Mutations in an antibody Fv against a bacterial glyoxalase/fosfomycin resistance/dioxygenase domain-containing protein

Target sequence: MNPKTAREAEAAEFGRKLRGFGINLIVKDVLASVNFLREVLQMKVHRDNQDFAVVQSGRTYFQLHADHTYHSNPLPSLLPQEGARGAGVELRLYEIDPDECEVRARKLDFVILKKSEDRPHGLRECYILDNDGYCWVPSRTTENKSNNS

Starting Fv, numbered sequentially along each chain: VH: EVQLLESGGGVVQPGGSLRLSCAASGFTFSENAFNWVRQAPGRGLEWVSAIYSSGDDTYYADSVKGRFTISRDNSKNTLYLQMNSLRAEDTAVYYCAKHQLVFMDPDDPENFEYWGQGTLVTVSS VL: DIVMTQSPLSLPVTPGEPASISCRSSQSLLDSYGDNALDWYLQKPGQSPQLLIYLASYRYSGVPDRFSGSGSGTDFTLKISRVEAEDVGVYYCMQVLEFPKTFGQGTRLEIK

In silico complex, binder last:
Amino acid sequence: MNPKTAREAEAAEFGRKLRGFGINLIVKDVLASVNFLREVLQMKVHRDNQDFAVVQSGRTYFQLHADHTYHSNPLPSLLPQEGARGAGVELRLYEIDPDECEVRARKLDFVILKKSEDRPHGLRECYILDNDGYCWVPSRTTENKSNNS
Amino acid sequence: EVQLLESGGGVVQPGGSLRLSCAASGFTFSENAFNWVRQAPGRGLEWVSAIYSSGDDTYYADSVKGRFTISRDNSKNTLYLQMNSLRAEDTAVYYCAKHQLVFMDPDDPENFEYWGQGTLVTVSS
Amino acid sequence: DIVMTQSPLSLPVTPGEPASISCRSSQSLLDSYGDNALDWYLQKPGQSPQLLIYLASYRYSGVPDRFSGSGSGTDFTLKISRVEAEDVGVYYCMQVLEFPKTFGQGTRLEIK
Repeated sequence: MNPKTAREAEAAEFGRKLRGFGINLIVKDVLASVNFLREVLQMKVHRDNQDFAVVQSGRTYFQLHADHTYHSNPLPSLLPQEGARGAGVELRLYEIDPDECEVRARKLDFVILKKSEDRPHGLRECYILDNDGYCWVPSRTTENKSNNS
Repeated sequence: EVQLLESGGGVVQPGGSLRLSCAASGFTFSENAFNWVRQAPGRGLEWVSAIYSSGDDTYYADSVKGRFTISRDNSKNTLYLQMNSLRAEDTAVYYCAKHQLVFMDPDDPENFEYWGQGTLVTVSS
Repeated sequence: DIVMTQSPLSLPVTPGEPASISCRSSQSLLDSYGDNALDWYLQKPGQSPQLLIYLASYRYSGVPDRFSGSGSGTDFTLKISRVEAEDVGVYYCMQVLEFPKTFGQGTRLEIK
């Protein structure tokens, strides 16, 4: 077995520091998914390659993992080969302007499942599908100062 | 407040042994990686060894392989460097350092790099 | 082992003027994430080293914006836009791509 490089030792250390609740999204093309997260949702991407990405939204870290990294794991057999992933899950984001995300998503030809509107639960939100069909729901409070349109 | 305090330096004859300690406080010791770096008098910095939060994940400079052993005791929040078969060229100030983790938020203090003040090891007859 | 070569080794500077330090590696420091695995340190007189720049160009927390890092592959530069008296010390580059990690020889910055 080849010894780890210093960069590989860093990646392993990151894995050992993770605590609490986490999400790994299984994606077809990590770099395409990173593009969506950066350009539409303006998330920070700390490290990425063809196999995975470390993504931060606010104070929360989560990961993307390519399908090919799961070849010995039965979970990918539950994923559709065609059509949207993540049935039954909304990936909700708070304190992120849905109108701005919707504009950026339309510009890049991502699907808007539901356009930005005010909801009875005190949030303005929209529903955006990424390249794998995962549904992202950016939102902000409707009672922000002085009627921000 | 983060503190790293090296100890165990001193004067030793060639072929002798010393164990350096680095007592840590102010952060979660068990979740962090550490390096030993040395500096011979009037000379530049030389990386010596690293240990990661898994105590088995260890690395050494070629000049010290087989003679030095890095270890950690998470129950005592202490990093060690066991130095055997010491040579005159091992004479240096030895620093311990908490390693920055760049895969996470660089502005989070838990991911910052910190250095101790160093402890002097002199190998002379 | 990756060899790191700095120039100049001694750098006398008039306060208020810019300074530039070069670091060259014996092989590319570009990692699989597209980052250049090179850090810059300052050791002030009588002090432990302190991190200034990581991954070639990212300013470490609390470092003044007059410090900047640039370069890629094998050639890297640390720049100080206007040298202040507190910047005196020895500057080191260090590659963090492979074990063993390796430092350059150091550049001693002094006020004329």

All structures and binding effects described here come from computation rather than measurement.

1. Heavy-chain L101D/M104A scores below the starting design. Both positions lie in CDR-H3. L101 rests against target helix residues E10, E13, F14 and K17, whereas aspartate keeps only a salt bridge to K17. M104 covers target F14, K17 and Y61, but alanine merely grazes Y61. Heavy-chain V102 also loses its backbone hydrogen bond to target E10, and heavy-chain F103 leaves target R47. Shortening both side chains together probably uncovers too much of target F14, although their effects cannot be separated. The starting design remains the running best.

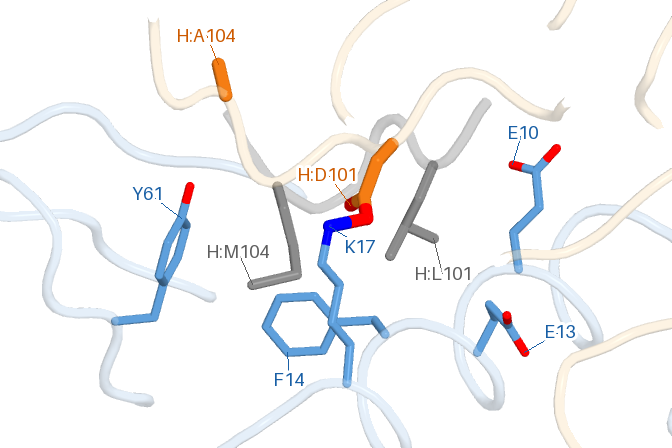
Heavy-chain L101D/M104A near target E10, E13, F14, K17 and Y61, with old side chains in gray, new ones in orange and target residues in blue. The close-ups each come from a single predicted structure, whose polar contacts are dashed; some don't hold up in repeat predictions, and the text doesn't count them.

2. The candidate with heavy-chain D57Y/F103I is predicted to be deleterious. In CDR-H2, D57 forms salt bridges with target K4 and R16; the uncharged tyrosine gives these up and lies against target N2 and P3. Isoleucine at 103 keeps target F14 and R47 and adds V54, but loses the helix residues E10 and A11. Heavy-chain S53 also loses its hydrogen bond to target R16. Weaker pairing with these basic target residues is a plausible cost, and neither mutation is kept.

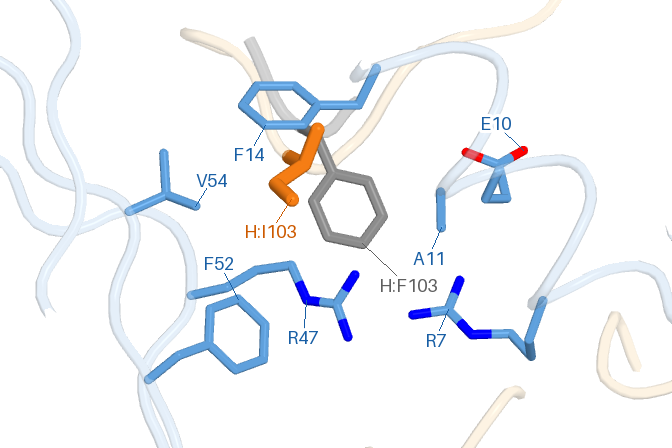
Heavy-chain F103I with target R7, E10, A11, F14, R47, F52 and V54.

3. Heavy-chain L101Y/F103Y is predicted to be damaging. Y101 hydrogen-bonds to target E13 and still touches K17, but lacks the leucine's contacts with E10 and F14. Y103 hydrogen-bonds to target R7 and extends to F52 and V54, leaving A11. Between them, heavy-chain V102 loses its backbone hydrogen bond to target E10. The bulkier pair may seat the loop less well despite the new hydrogen bonds. The running best is unchanged.

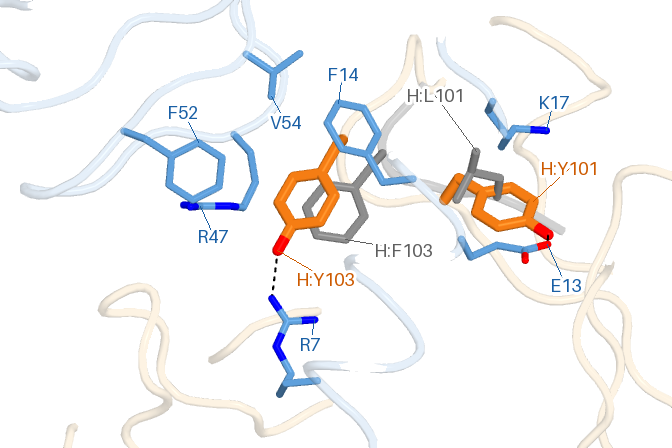
Heavy-chain L101Y/F103Y with target R7, E13, F14, K17, R47, F52 and V54.

4. Heavy-chain L101K with light-chain D35M scores far below the running best. The candidate cannot be placed reliably on the target, so its contacts are unknown. The earlier structure suggests possible causes: lysine would bring a positive charge close to target K17, and methionine cannot maintain the salt bridge between D35, in CDR-L1, and target R47. Both mutations are discarded.

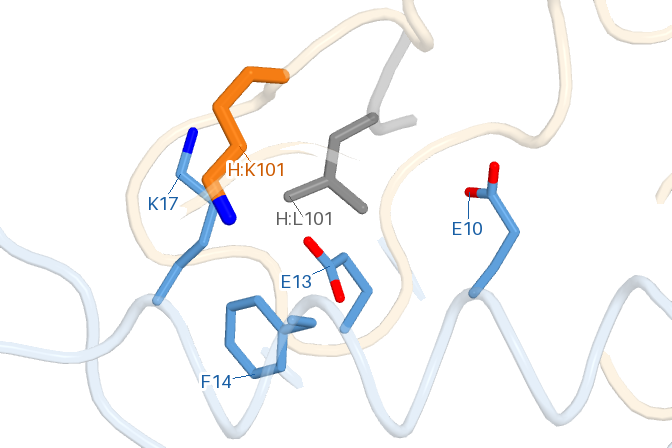
Heavy-chain L101K, laid onto the earlier design's pose, with target E10, E13, F14 and K17.

5. Heavy-chain F112K with light-chain E98M is predicted to be beneficial. Position 112, in CDR-H3, makes no persistent contact with the target as either residue. In CDR-L3, E98 only brushes target A6, while methionine settles against T5, just before the helix. Removing a charge that has no partner on the target may help, as might an indirect effect of K112 on its loop, but the contacts explain little. This candidate becomes the running best.

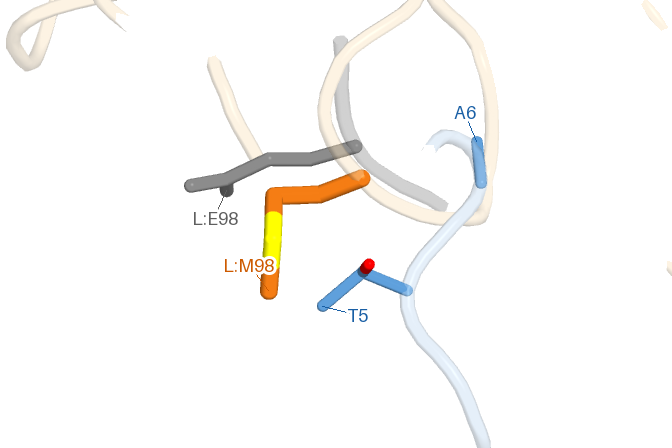
Light-chain E98M with target T5 and A6.

6. Heavy-chain F103N with light-chain G34R scores above the running best. Asparagine gives up the ring's contacts with target E10, A11 and F52, but stays against F14 and R47, adds V54 and hydrogen-bonds to R47. A small polar side chain may suit this partly charged site. In CDR-L1, G34 has no lasting contact, whereas arginine lies along target N49 and D51 and forms a salt bridge with D51. Its neighbor, light-chain Y33, gains contact with target R7 and a backbone hydrogen bond to N49. Either mutation could account for the gain, and both are carried forward.

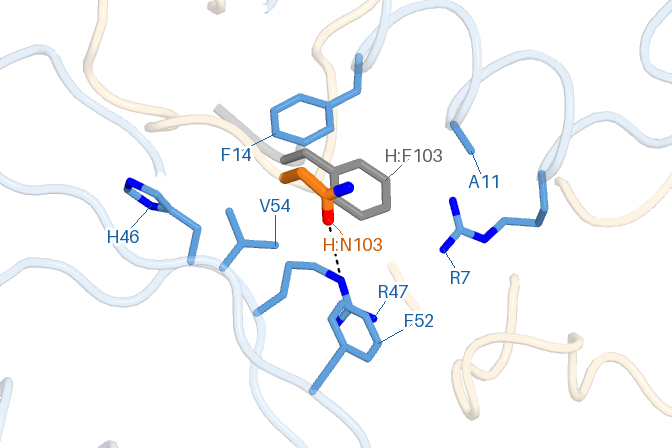
Heavy-chain F103N with target R7, A11, F14, H46, R47, F52 and V54.

7. For light-chain Y33L/V96L, the predicted effect is deleterious. Y33 spans target R7 in the helix and F52 in a strand; leucine keeps F52 and the backbone hydrogen bond to N49 but loses R7. In CDR-L3, V96 has only marginal contact with target A6 and R7, while L96 makes a backbone-to-backbone hydrogen bond with R7. The heavy chain shifts too, with V102 leaving target E10 and Y52 engaging it. The tyrosine's reach across helix and strand may be worth more than these gains, and the running best stands.

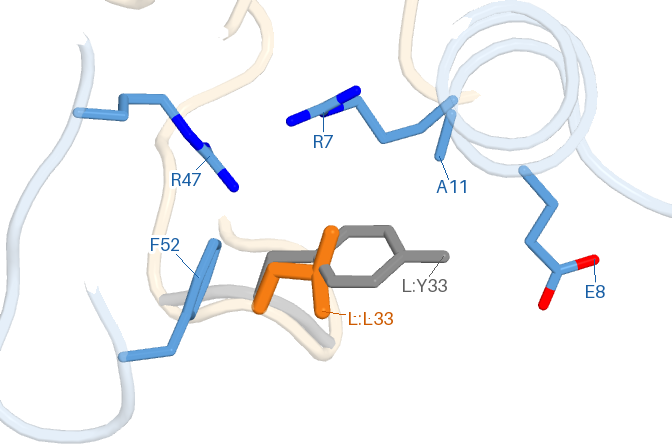
Light-chain Y33L with target R7, E8, A11, R47 and F52.

8. The heavy-chain A33G/D105S candidate scores below the running best. In CDR-H1, glycine exchanges the alanine's contact with target E13 for a backbone hydrogen bond to it. In CDR-H3, serine preserves the contact with target H46 and the backbone hydrogen bond to Y61, but not the aspartate's salt bridge to K44. Heavy-chain H99 also loses its hydrogen bond to target E10. The missing charge pair and the added flexibility of glycine are both plausible costs. Neither mutation is retained.

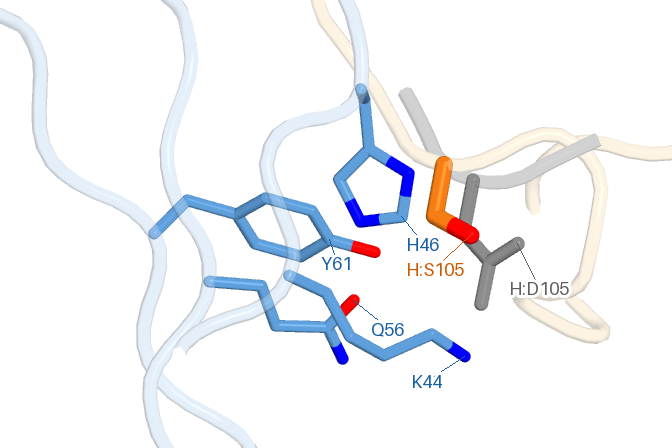
Heavy-chain D105S with target K44, H46, Q56 and Y61.

9. Heavy-chain L101I with light-chain F99Y is predicted to be damaging. The branched isoleucine holds target F14 and K17 but no longer reaches E10 or E13. In CDR-L3, F99 covers target T5, A6 and A9, and tyrosine loses A9, perhaps because its hydroxyl fits poorly on this largely nonpolar patch. Heavy-chain E110 gains a salt bridge to target K17, while heavy-chain D57 loses its bridge to target R16. The running best is kept.

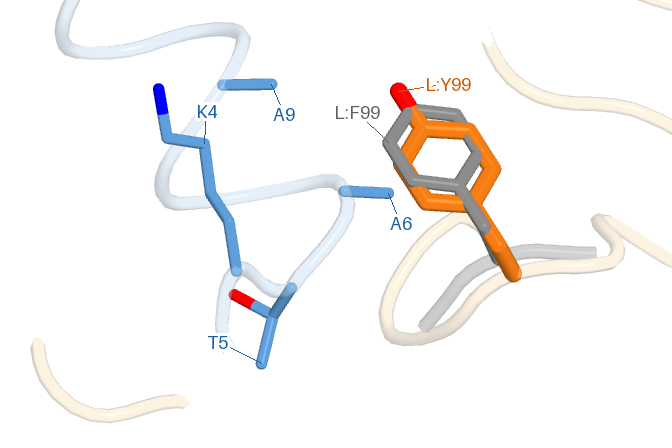
Light-chain F99Y with target K4, T5, A6 and A9.

10. Heavy-chain L101D with light-chain Y58N is predicted to be advantageous. Aspartate leaves the acidic target residues E10 and E13 and forms a salt bridge with K17, this time also staying against F14. In CDR-L2, Y58 only skims target H46, R47 and D48, and asparagine has no stable contact. Heavy-chain Y52 takes over hydrogen bonding to target E10 from heavy-chain H99 and V102, and heavy-chain D57 loses target R16. Unlike candidate 1, which also carries L101D, this one retains heavy-chain M104 and has the mutations from candidates 5 and 6. The aspartate's value may therefore depend on its neighbors, though Y58N could also be responsible. The candidate becomes the running best.

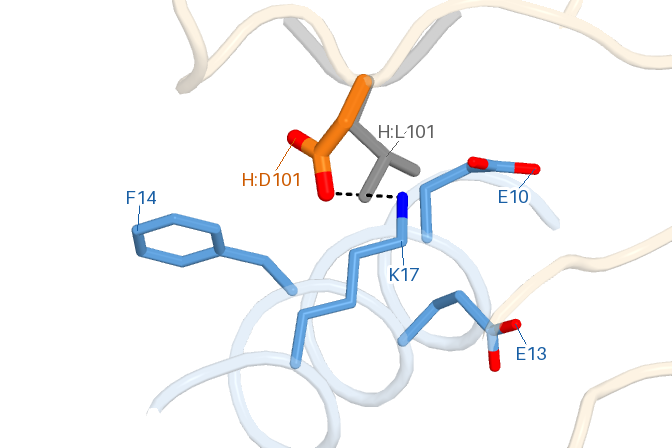
Heavy-chain L101D with target E10, E13, F14 and K17.

11. Light-chain R34S/F99Y scores below the running best. R34 lies along target N49, Q50 and D51, with a hydrogen bond to Q50 and a salt bridge to D51; the short serine makes only glancing contact with N49 and D51. Y99 again loses target A9, and heavy-chain Y52 loses its hydrogen bond to target E10. The result is consistent with a preference for both arginine and phenylalanine, without isolating either, and both stay in place.

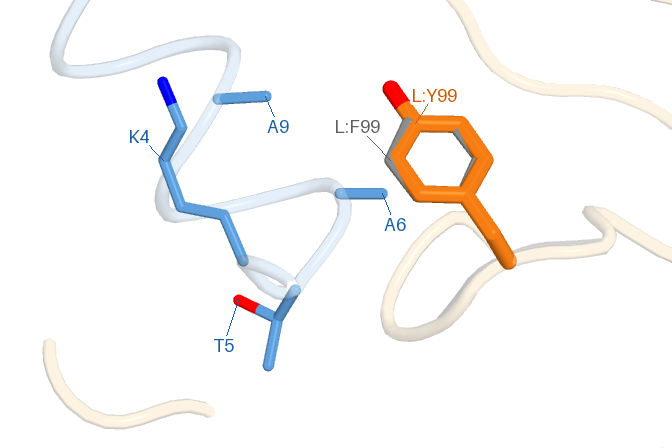
Light-chain F99Y with target K4, T5, A6 and A9.

12. Heavy-chain D57E with light-chain L55M is predicted to be deleterious. The longer glutamate keeps the salt bridge to target K4 and restores the one to R16. In CDR-L2, however, L55 sits against target R7, and methionine only loosely approaches R7, H46 and R47. Light-chain Y33 loses target R7 and A11, and light-chain R34 loses target N49, although light-chain D31 gains a salt bridge to target R47. A looser fit around target R7 may outweigh the added charge pairs. Neither mutation is adopted.

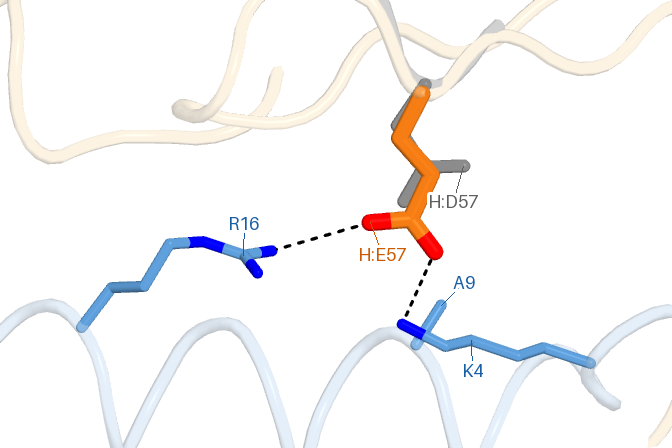
Heavy-chain D57E with target K4, A9 and R16.

13. Heavy-chain M104L with light-chain M98Q is predicted to be neutral. Leucine covers target F14 and Y61 as methionine does, suggesting that either hydrophobic side chain can serve there. Glutamine at 98 loses target T5 and just brushes A6, while heavy-chain D57 regains its salt bridge to target R16. The T5 contact thus appears dispensable, unless opposing effects cancel. The running best is not replaced.

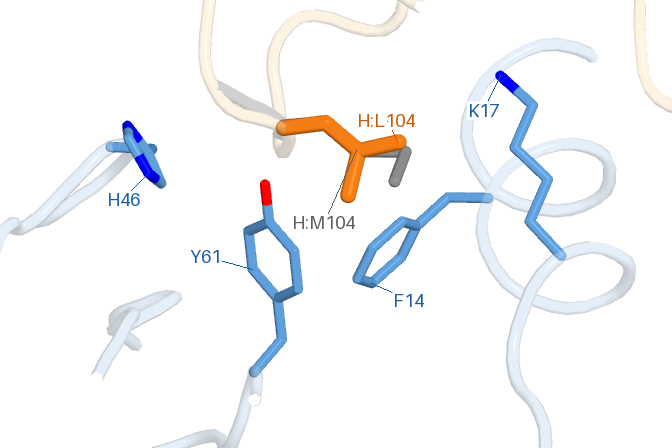
Heavy-chain M104L with target F14, K17, H46 and Y61.

14. Light-chain D35F/L55F scores below the running best. D35 now forms salt bridges with both target R7 and R47; phenylalanine touches R47, D48, N49 and F52 but balances neither charge. F55 keeps the leucine's contact with target R7. As in candidate 12, light-chain Y33 loses target R7 and A11, and light-chain R34 loses target N49. The lost salt bridges are a likely cost, though replacing L55 may itself disturb CDR-L1. Both mutations are dropped.

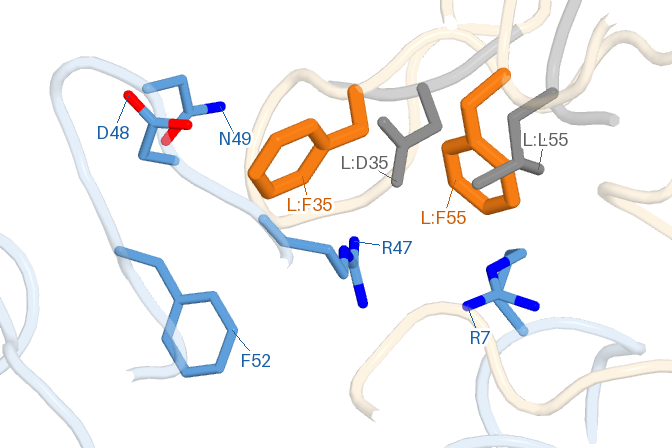
Light-chain D35F/L55F with target R7, R47, D48, N49 and F52.

The best design overall is candidate 10, which carries heavy-chain L101D/F103N/F112K and light-chain G34R/Y58N/E98M. It scores far above the starting design, and its interface is predicted with confidence.

Final sequence: VH: EVQLLESGGGVVQPGGSLRLSCAASGFTFSENAFNWVRQAPGRGLEWVSAIYSSGDDTYYADSVKGRFTISRDNSKNTLYLQMNSLRAEDTAVYYCAKHQDVNMDPDDPENKEYWGQGTLVTVSS VL: DIVMTQSPLSLPVTPGEPASISCRSSQSLLDSYRDNALDWYLQKPGQSPQLLIYLASNRYSGVPDRFSGSGSGTDFTLKISRVEAEDVGVYYCMQVLMFPKTFGQGTRLEIK

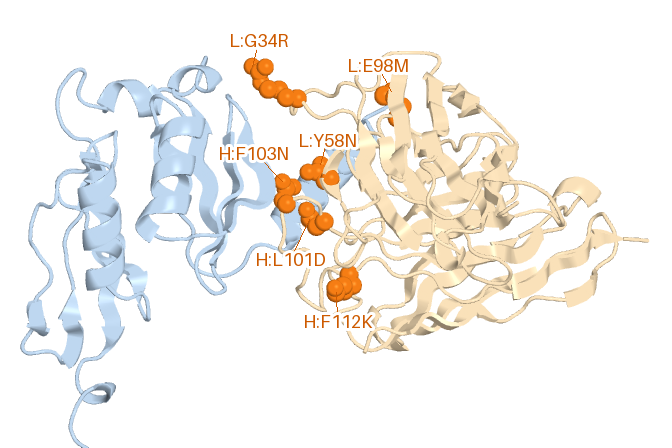
The final complex, with the target in pale blue, the Fv in pale orange and side chains that differ from the start as orange spheres.

The predictions favor a binder that spans the target's helix from A6 to K17 and the adjacent strands, meeting their basic residues with acidic side chains. Light-chain D31 and D35 pair with target R7, and D35 also with target R47. Heavy-chain E31, D57, D101 and D105 pair with target R19, K4, K17 and K44, respectively. The acidic target D51 is matched by a long, basic side chain, light-chain R34. Heavy-chain Y52 and S53 supply hydrogen bonds to target E10 and E13, and the small, polar heavy-chain N103 to target R47.

The favored nonpolar contacts are methionine or leucine at heavy-chain 104 over target F14 and Y61, and light-chain F99 over target T5, A6 and A9. Light-chain Y33 and L55 lie against target R7, with Y33 also reaching target F52.

The predictions disfavor removing the acids at heavy-chain 57 and 105 or light-chain 35, placing lysine at heavy-chain 101, shortening heavy-chain 101 and 104 together, and replacing light-chain Y33, R34, L55 or F99 with the residues tried. Because every candidate carries a pair of mutations, these single-position preferences remain inferences.